The starting design was a 93-residue minibinder with no settled place on its target: the prediction could not dock it with any confidence. The target was a hemerythrin-like domain-containing protein from Desulfurella, possibly just one domain of it.

Target sequence: MSKLIDDLLKEHKKLFSLLDELHNIDKEGAREKLFESKNLFLMHLDKEDRFLYSKFDEAKSKGVNVEENVLKFKEEMEEISKDVVNFFDTYKKGITDKIQFARDFGKIYGMLKIRMIKEETQLYPVYEKHFG

Starting binder: SEKQREQIEAIEELFEAGDDVLEKIPSELAEKLGLLLFKLPKFVSKGIDIKSVIEKLKALIERAKEADEEEREEIIEEADEIEEELEELAEAQ

Backbone model:
């Protein structure tokens, strides 16, 4: 397993560890945990763009045949990232509607979990096959 | 695994179909069904076979679309039973 994929897998685990702590949202530390989670998510996306997707883009520009569903993964993650950033920004100053927060958070948590499983089972193996 | 892939795809389809329903039904019902739906991927990631739970929740969300007040109470009770089933499947592993 390449260093890159090992790092990305560790970031998935760390992100969900932080998000799991947010399940107890009545805690005073929720704002700090939201900020920490947002930063890790954005750093994770940046790492994927700079080191994972860039390798596929470079290979494609040189005429190397890579699997077409990599572009679909990138597009889907871009859509999810807008929703995730909007979620964190909505609550960055605090939580006034706890019921709405729980609904919004549950949706974001589920969306991220689905995406991370798809990356781990479909995207990362393709990277290792071609570049690992 | 192939079972995990199939279950994640089914959950993703349910997210897409259910999101519209959850926005249009009463907030108490939407909260109950949404929280149950959104935690399903975690069980699949642990390798737990929850196909029965996915199908039951799908049917429950469909019923919620046009449920009257009496049927909403029945749906909440059934959601509690589905959550209990989910926990039992996790412990059986």
């Amino acid at each position: 397993m390449s260093k890159l994929i090992d790092d990305l897998l560790k970031e998935h685990k760390k992100l969900f560890s932080l998000l799991d702590e947010l399940h107890n949202i009545d805690k005073e530390g929720a704002r700090e945990k939201l900020f920490e989670s947002k930063n890790l998510f954005l750093m994770h996306l940046d790492k994927e763009d700079r080191f994972l997707y860039s390798k596929f883009d470079e290979a494609k520009s040189k005429g190397v045949n890579v699997e077409e569903n990599v572009l679909k993964f990138k597009e889907e993650m871009e859509e999810i990232s807008k929703d995730v950033v909007n979620f964190f920004d909505t609550y960055k100053k605090g939580i006034t509607d706890k019921i709405q927060f729980a609904r919004d958070f549950g949706k974001i948590y589920g969306m991220l979990k689905i995406r991370m499983i798809k990356e781990e089972t479909q995207l990362y193996p393709v990277y290792e096959k071609h570049f690992g | 695994s192939e079972k995990q892939r199939e279950q994640i795809e089914a959950i993703e389809e349910l997210f897409e179909a259910g999101d519209d329903v959850l926005e249009k039904i009463p907030s108490e019902l939407a909260e109950k069904l949404g929280l149950l739906l959104f935690k399903l991927p975690k069980f699949v990631s642990k390798g737990i076979d929850i196909k029965s739970v996915i199908e039951k929740l799908k049917a429950l969300i469909e019923r919620a679309k046009e449920a009257d007040e009496e049927e909403r109470e029945e749906i909440i009770e059934e959601a509690d039973e589905i959550e209990e089933e989910l926990e039992e499947l996790a412990e059986a592993q």

Every structure and outcome here was computed, with gains and losses in binding reflecting how a structure prediction model rated each variant's interface, and nothing was measured. Each step was made on the best design so far, the incumbent, and judged against it.

The first step, F38D in the binder's second helix, was computed to be unfavorable. It replaced an aromatic ring with a short acid, but neither version docked reliably, so there were no contacts to explain the result.

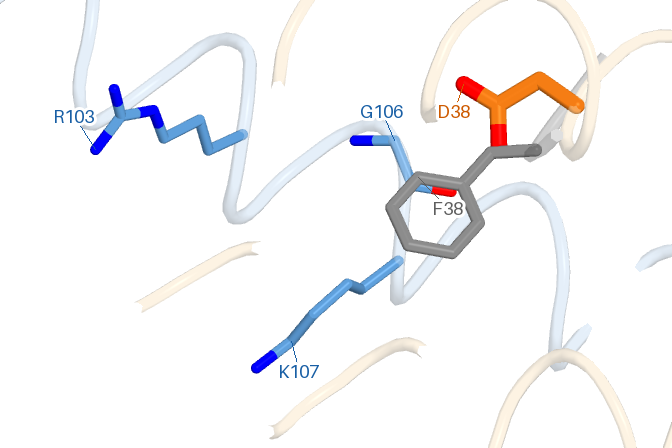
F38D near target Arg103, Gly106 and Lys107, with the old side chain in gray, the new one in orange and target residues in blue. These views use one predicted model apiece and draw its polar contacts as dashes; a bond that most other predictions lack is treated as absent in the text.

E12Y, in the first helix, gave a poorer predicted binder. Trading the acid for a tyrosine left the placement as uncertain as before.

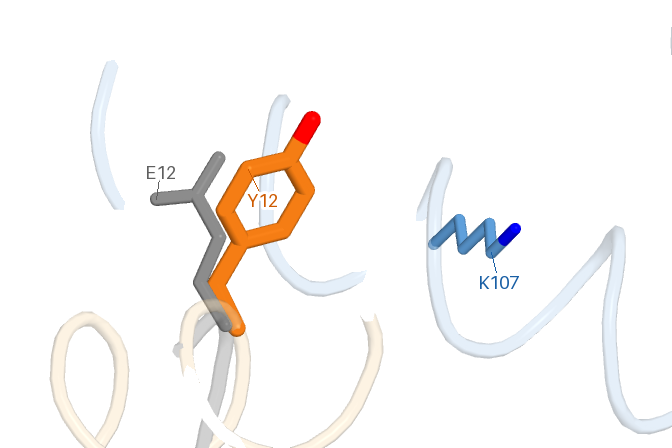
E12Y and target Lys107, with the old binder overlaid on the new pose.

Reversing the charge at that position with E12R was also computed to be unfavorable. Again there was no dependable pose to interpret.

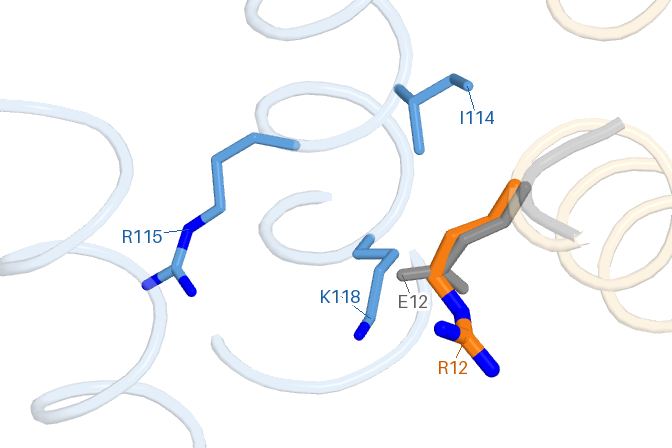
E12R with target Ile114, Arg115 and Lys118.

E12W was a poorer predicted binder too, and it still had no settled position. All three replacements had removed a negative charge, which hinted that the acid was useful, though no contact could confirm it. The starting design remained the incumbent.

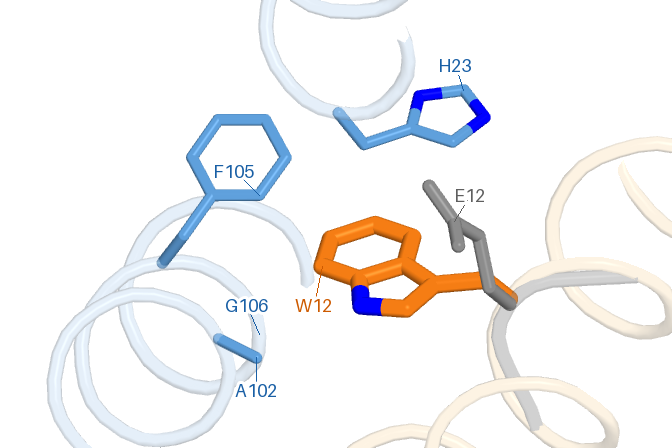
E12W and target His23, Ala102, Phe105 and Gly106, with the old binder overlaid on the new pose.

The next step combined S27D, F38Y and K39R, all in the second helix, and produced a better predicted binder. A defined pose now appeared. The binder's Tyr38 lay against target Gly106 and Lys107, where glycine's lack of a side chain could leave room for a flat ring. Its Asp27 only grazed target Arg103, and its Arg39 had no consistent partner. None of the changes could be credited alone, and all three went into the new incumbent.

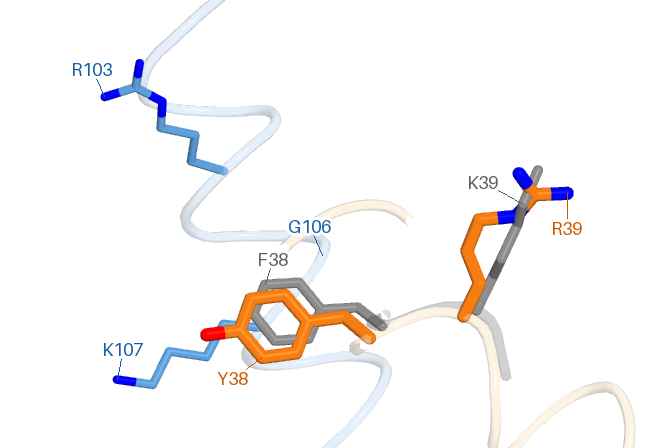
F38Y and K39R with target Arg103, Gly106 and Lys107.

K42D, further along the second helix, was computed to be favorable. The old lysine had brushed target Asp20, Tyr109 and Lys113, whereas the aspartate packed against Lys113 and formed a salt bridge with it. Replacing a like charge with an opposite one was the likely benefit. In the first helix, binder Ile8 moved from target Lys118 to Ile114, which binder Glu12 also reached. The change was kept.

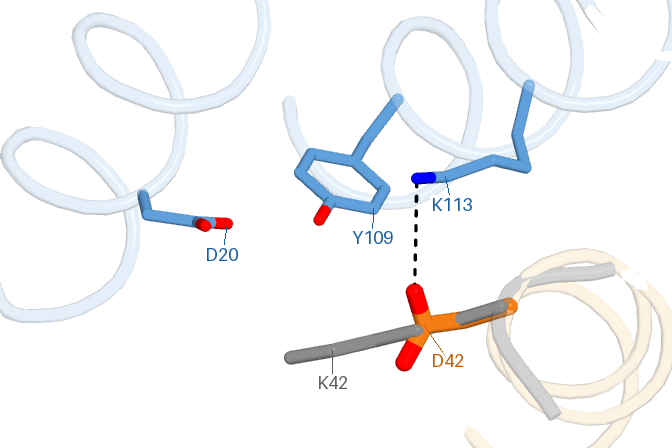
K42D with target Asp20, Tyr109 and Lys113.

One helical turn further on, S45R made a poorer predicted binder. The serine had rested on target Lys113 and Ile117. The arginine held on to Ile117 and formed a salt bridge with target Glu120, but left Lys113, while binder Pro41 came away from target Gly110 and the first helix's contacts shifted. A long positive side chain near Lys113 may have cost more than the new ion pair returned.

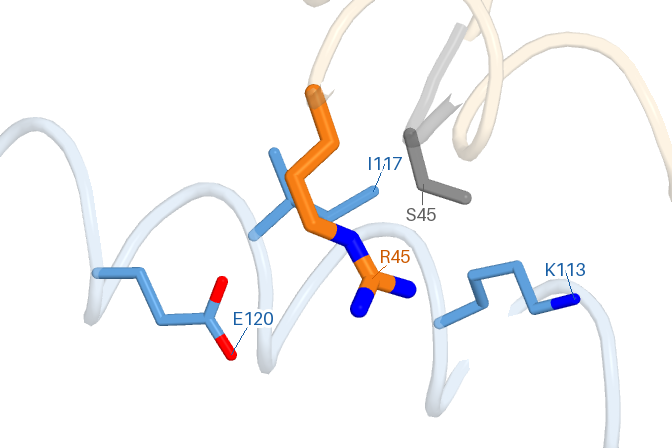
S45R with target Lys113, Ile117 and Glu120.

R5Q, near the start of the first helix, was computed to be about neutral. The arginine had packed on target Gln122, while the glutamine only skimmed Thr121 and Gln122, and binder Glu12 lost its packing on target Lys118. This edge of the interface seemed to contribute little, and the incumbent kept Arg5.

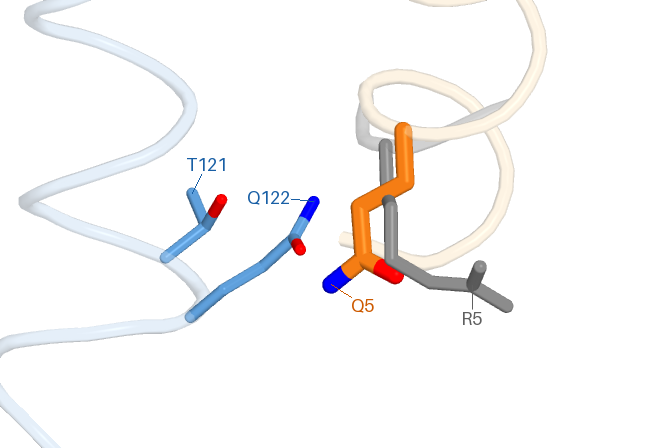
R5Q with target Thr121 and Gln122.

With Y38H, predicted binding was essentially unchanged. Histidine covered target Gly106 and Lys107 just as tyrosine had. Elsewhere, binder Val44 picked up target Ile117 and binder Glu12 slipped off target Lys118. The spot apparently accepted either flat ring, and Tyr38 stayed.

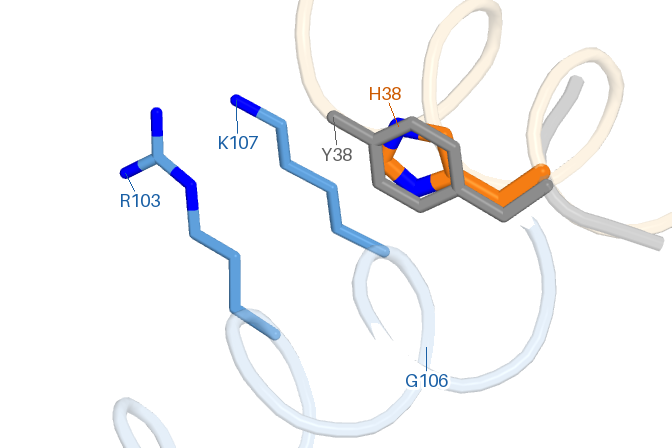
Y38H with target Arg103, Gly106 and Lys107.

P41Y was computed to be strongly unfavorable. The proline, in the second helix, had nestled against target Gly110, Lys113 and Ile114, and with tyrosine there the binder no longer docked reliably. The helices probably approached too closely here to admit a large ring.

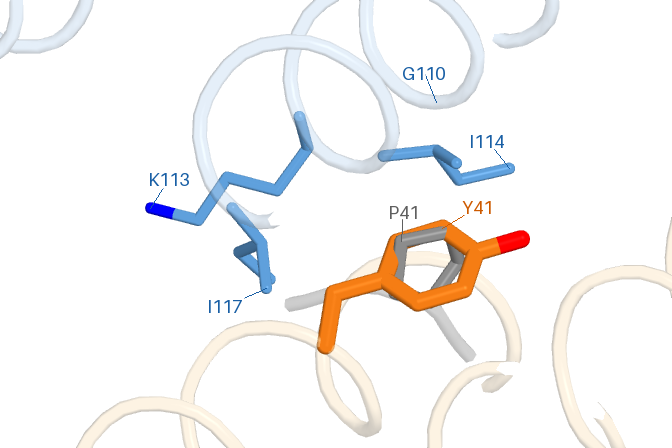
P41Y with target Gly110, Lys113, Ile114 and Ile117.

P41W likewise gave a far poorer predicted binder, with the proline's snug contacts again giving way to an uncertain placement. That supported a size limit, although both changes could also have removed a backbone shape that depended on proline.

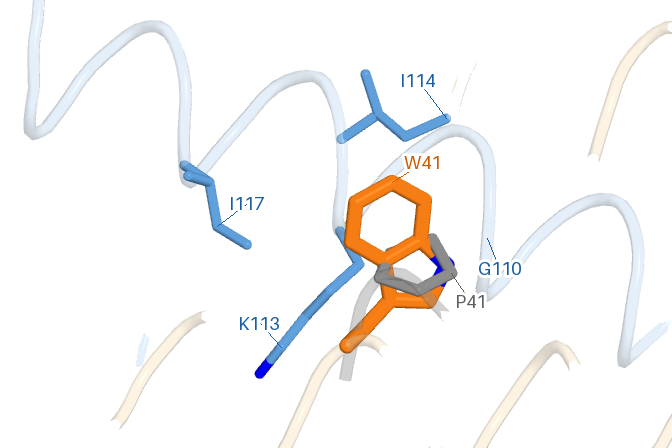
P41W with target Gly110, Lys113, Ile114 and Ile117.

Made together, F15I, L35M and D42G were computed to be unfavorable. In the first helix, Phe15 had covered target Gly110, Met111 and Ile114, but isoleucine only grazed Ile114. In the second, Met35 lost the leucine's faint touch on target Ala102, and Gly42 gave up the salt bridge to target Lys113. Binder Tyr38 gained target Gly110, while binder Glu12 lost its packing on Ile114 and Lys118. Either the thinner hydrophobic contact or the missing charge pair could have hurt, and this step could not separate the changes.

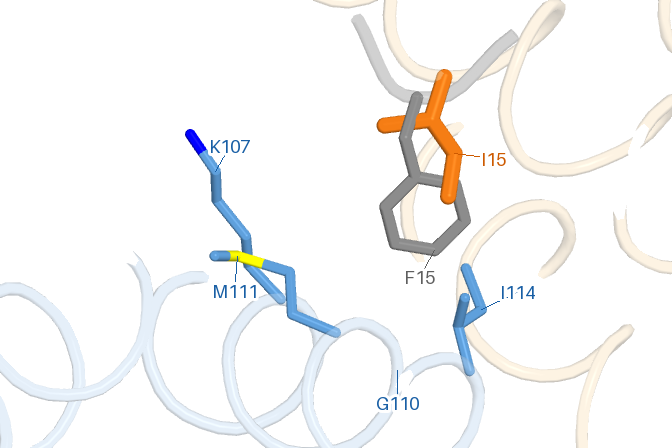
F15I with target Lys107, Gly110, Met111 and Ile114.

L35W yielded a better predicted binder. Where leucine had hardly reached target Ala102, tryptophan spread over target His23, Phe105, Gly106 and Tyr109. A broad ring plausibly suited this patch of aromatic side chains around a glycine. Nearby, binder Leu22 gained a backbone hydrogen bond to target Arg103, binder Ala30 packed on that arginine, and binder Glu28 met target Ile99. The first helix gave up packing on target Gln122 and Ile114 through Arg5 and Ile8, respectively, but its Glu12 moved clear of the like-charged target Glu76. This became the incumbent.

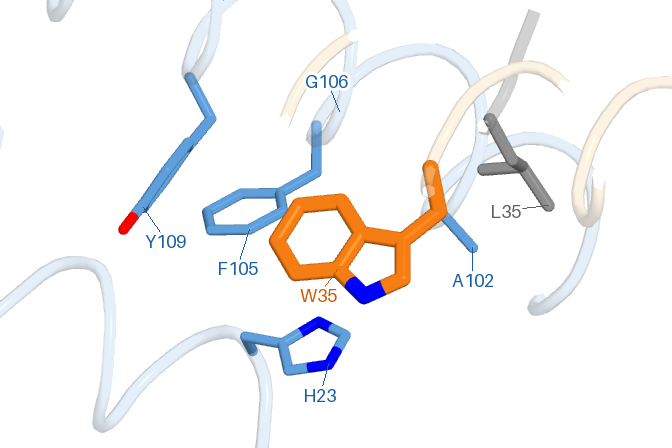
L35W with target His23, Ala102, Phe105, Gly106 and Tyr109.

Next door, G34V was computed to be highly unfavorable. The glycine had no steady contact, and the valine did pack on target Arg103. However, binder Glu28, Ala30 and Glu31 lost their packing on target Ile99, Arg103 and Ala102, respectively. New contacts, including binder Asp27 on Ile99 and a backbone hydrogen bond from binder Ile25 to Arg103, did not compensate. The branched side chain probably wedged into space the helices needed to sit close together.

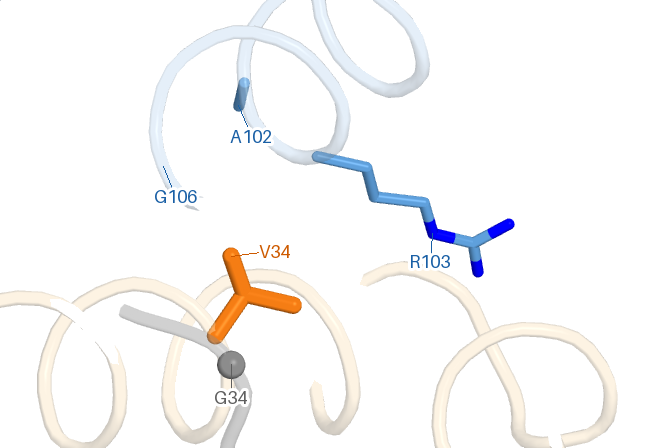
G34V with target Ala102, Arg103 and Gly106.

A much poorer predicted binder came from E31F, early in the second helix. The glutamate had lain against target Ala102 and Arg103, and phenylalanine kept only Ala102. Binder Ala30 also left Arg103, and Asp27 replaced Glu28 as the binder's contact with target Ile99. A flexible acid presumably suited the arginine's surroundings better than a bulky, uncharged ring.

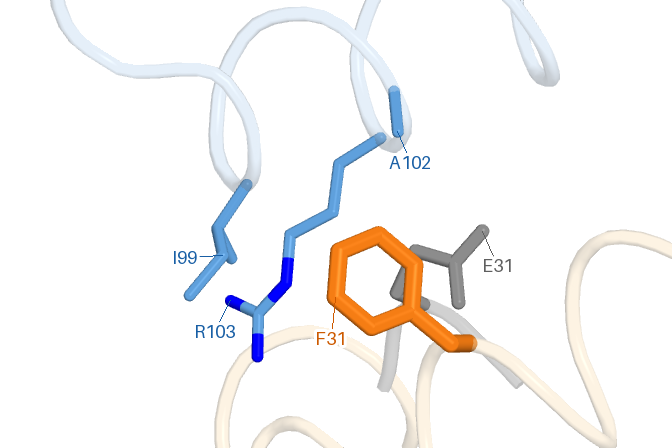
E31F with target Ile99, Ala102 and Arg103.

S45E was computed to be favorable. In this incumbent the serine packed only on target Ile117. Glutamate kept that contact and added packing and a salt bridge with target Lys113, despite lying near the like-charged target Glu120. Binder Asp42 traded its packing on Lys113 for packing and a hydrogen bond with target Tyr109, while keeping its salt bridge. Set beside S45R, this suggested that complementing Lys113 mattered more than complementing Glu120. Glu45 was carried forward.

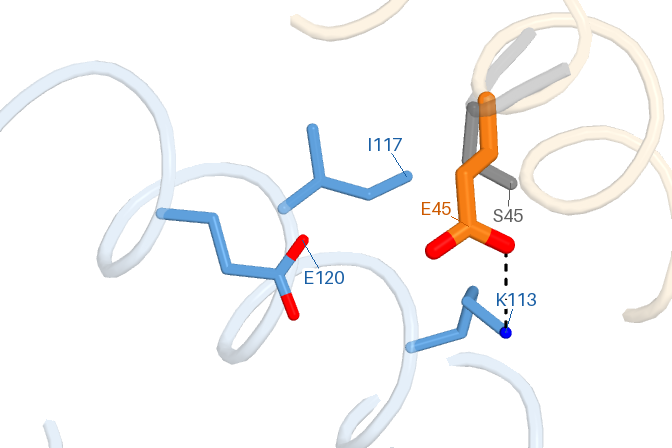
S45E with target Lys113, Ile117 and Glu120.

Q4M and G18A in the first helix, combined with A30S in the second, gave a poorer predicted binder. Met4 brushed target Ile117 and Thr121, where glutamine had no steady contact, and position 18 had no regular partner before or after. Ser30 only grazed target Arg103, which alanine had packed against. Binder Leu22 and Glu31 lost their backbone hydrogen bond and packing, respectively, with that arginine, and binder Glu28 left target Ile99. Loosening around Arg103 was a plausible cause, but it could not be pinned on one change.

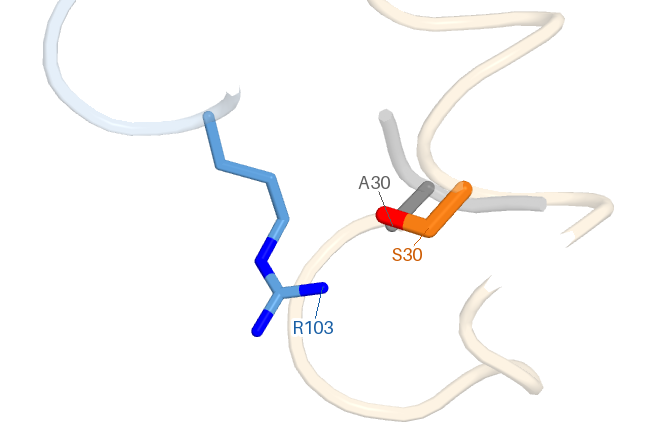
A30S with target Arg103.

The best design overall was therefore the incumbent after S45E, carrying S27D, L35W, F38Y, K39R, K42D and S45E. It was a far better predicted binder than the start, with a confidently modelled interface.

Final binder: SEKQREQIEAIEELFEAGDDVLEKIPDELAEKLGWLLYRLPDFVEKGIDIKSVIEKLKALIERAKEADEEEREEIIEEADEIEEELEELAEAQ

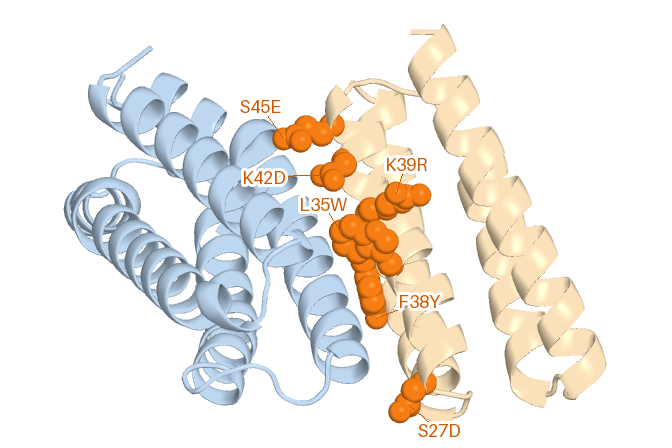
The final complex, with the target in pale blue, the binder in pale orange and side chains that differ from the start as orange spheres.

For this target, the predictions favored a binder lying close along the helical face from Ile99 to Glu120, with rings over its glycines and acids facing its positive charges. The binder's second helix carried most of the interface. It did best with a large aromatic at 35 against target His23, Phe105, Gly106 and Tyr109, and a flat ring at 38, tyrosine or histidine, over target Gly106 and Lys107. In the first helix, Phe15 covered target Gly110 and Ile114, and Ile8 met target Ile117, though neither was tested alone.

The clearest charge preference was for acids at binder positions 42 and 45, both paired with target Lys113. In the final model, binder Glu12 also paired with target Lys118, binder Asp19 with target Lys107, and binder Glu23 and Asp27 with target Arg103, against which binder Ala30 and Glu31 packed. The predictions argued against positive side chains at 42 and 45, large rings in place of Pro41 or Glu31, and added bulk at Gly34, even where the new side chain made a contact of its own.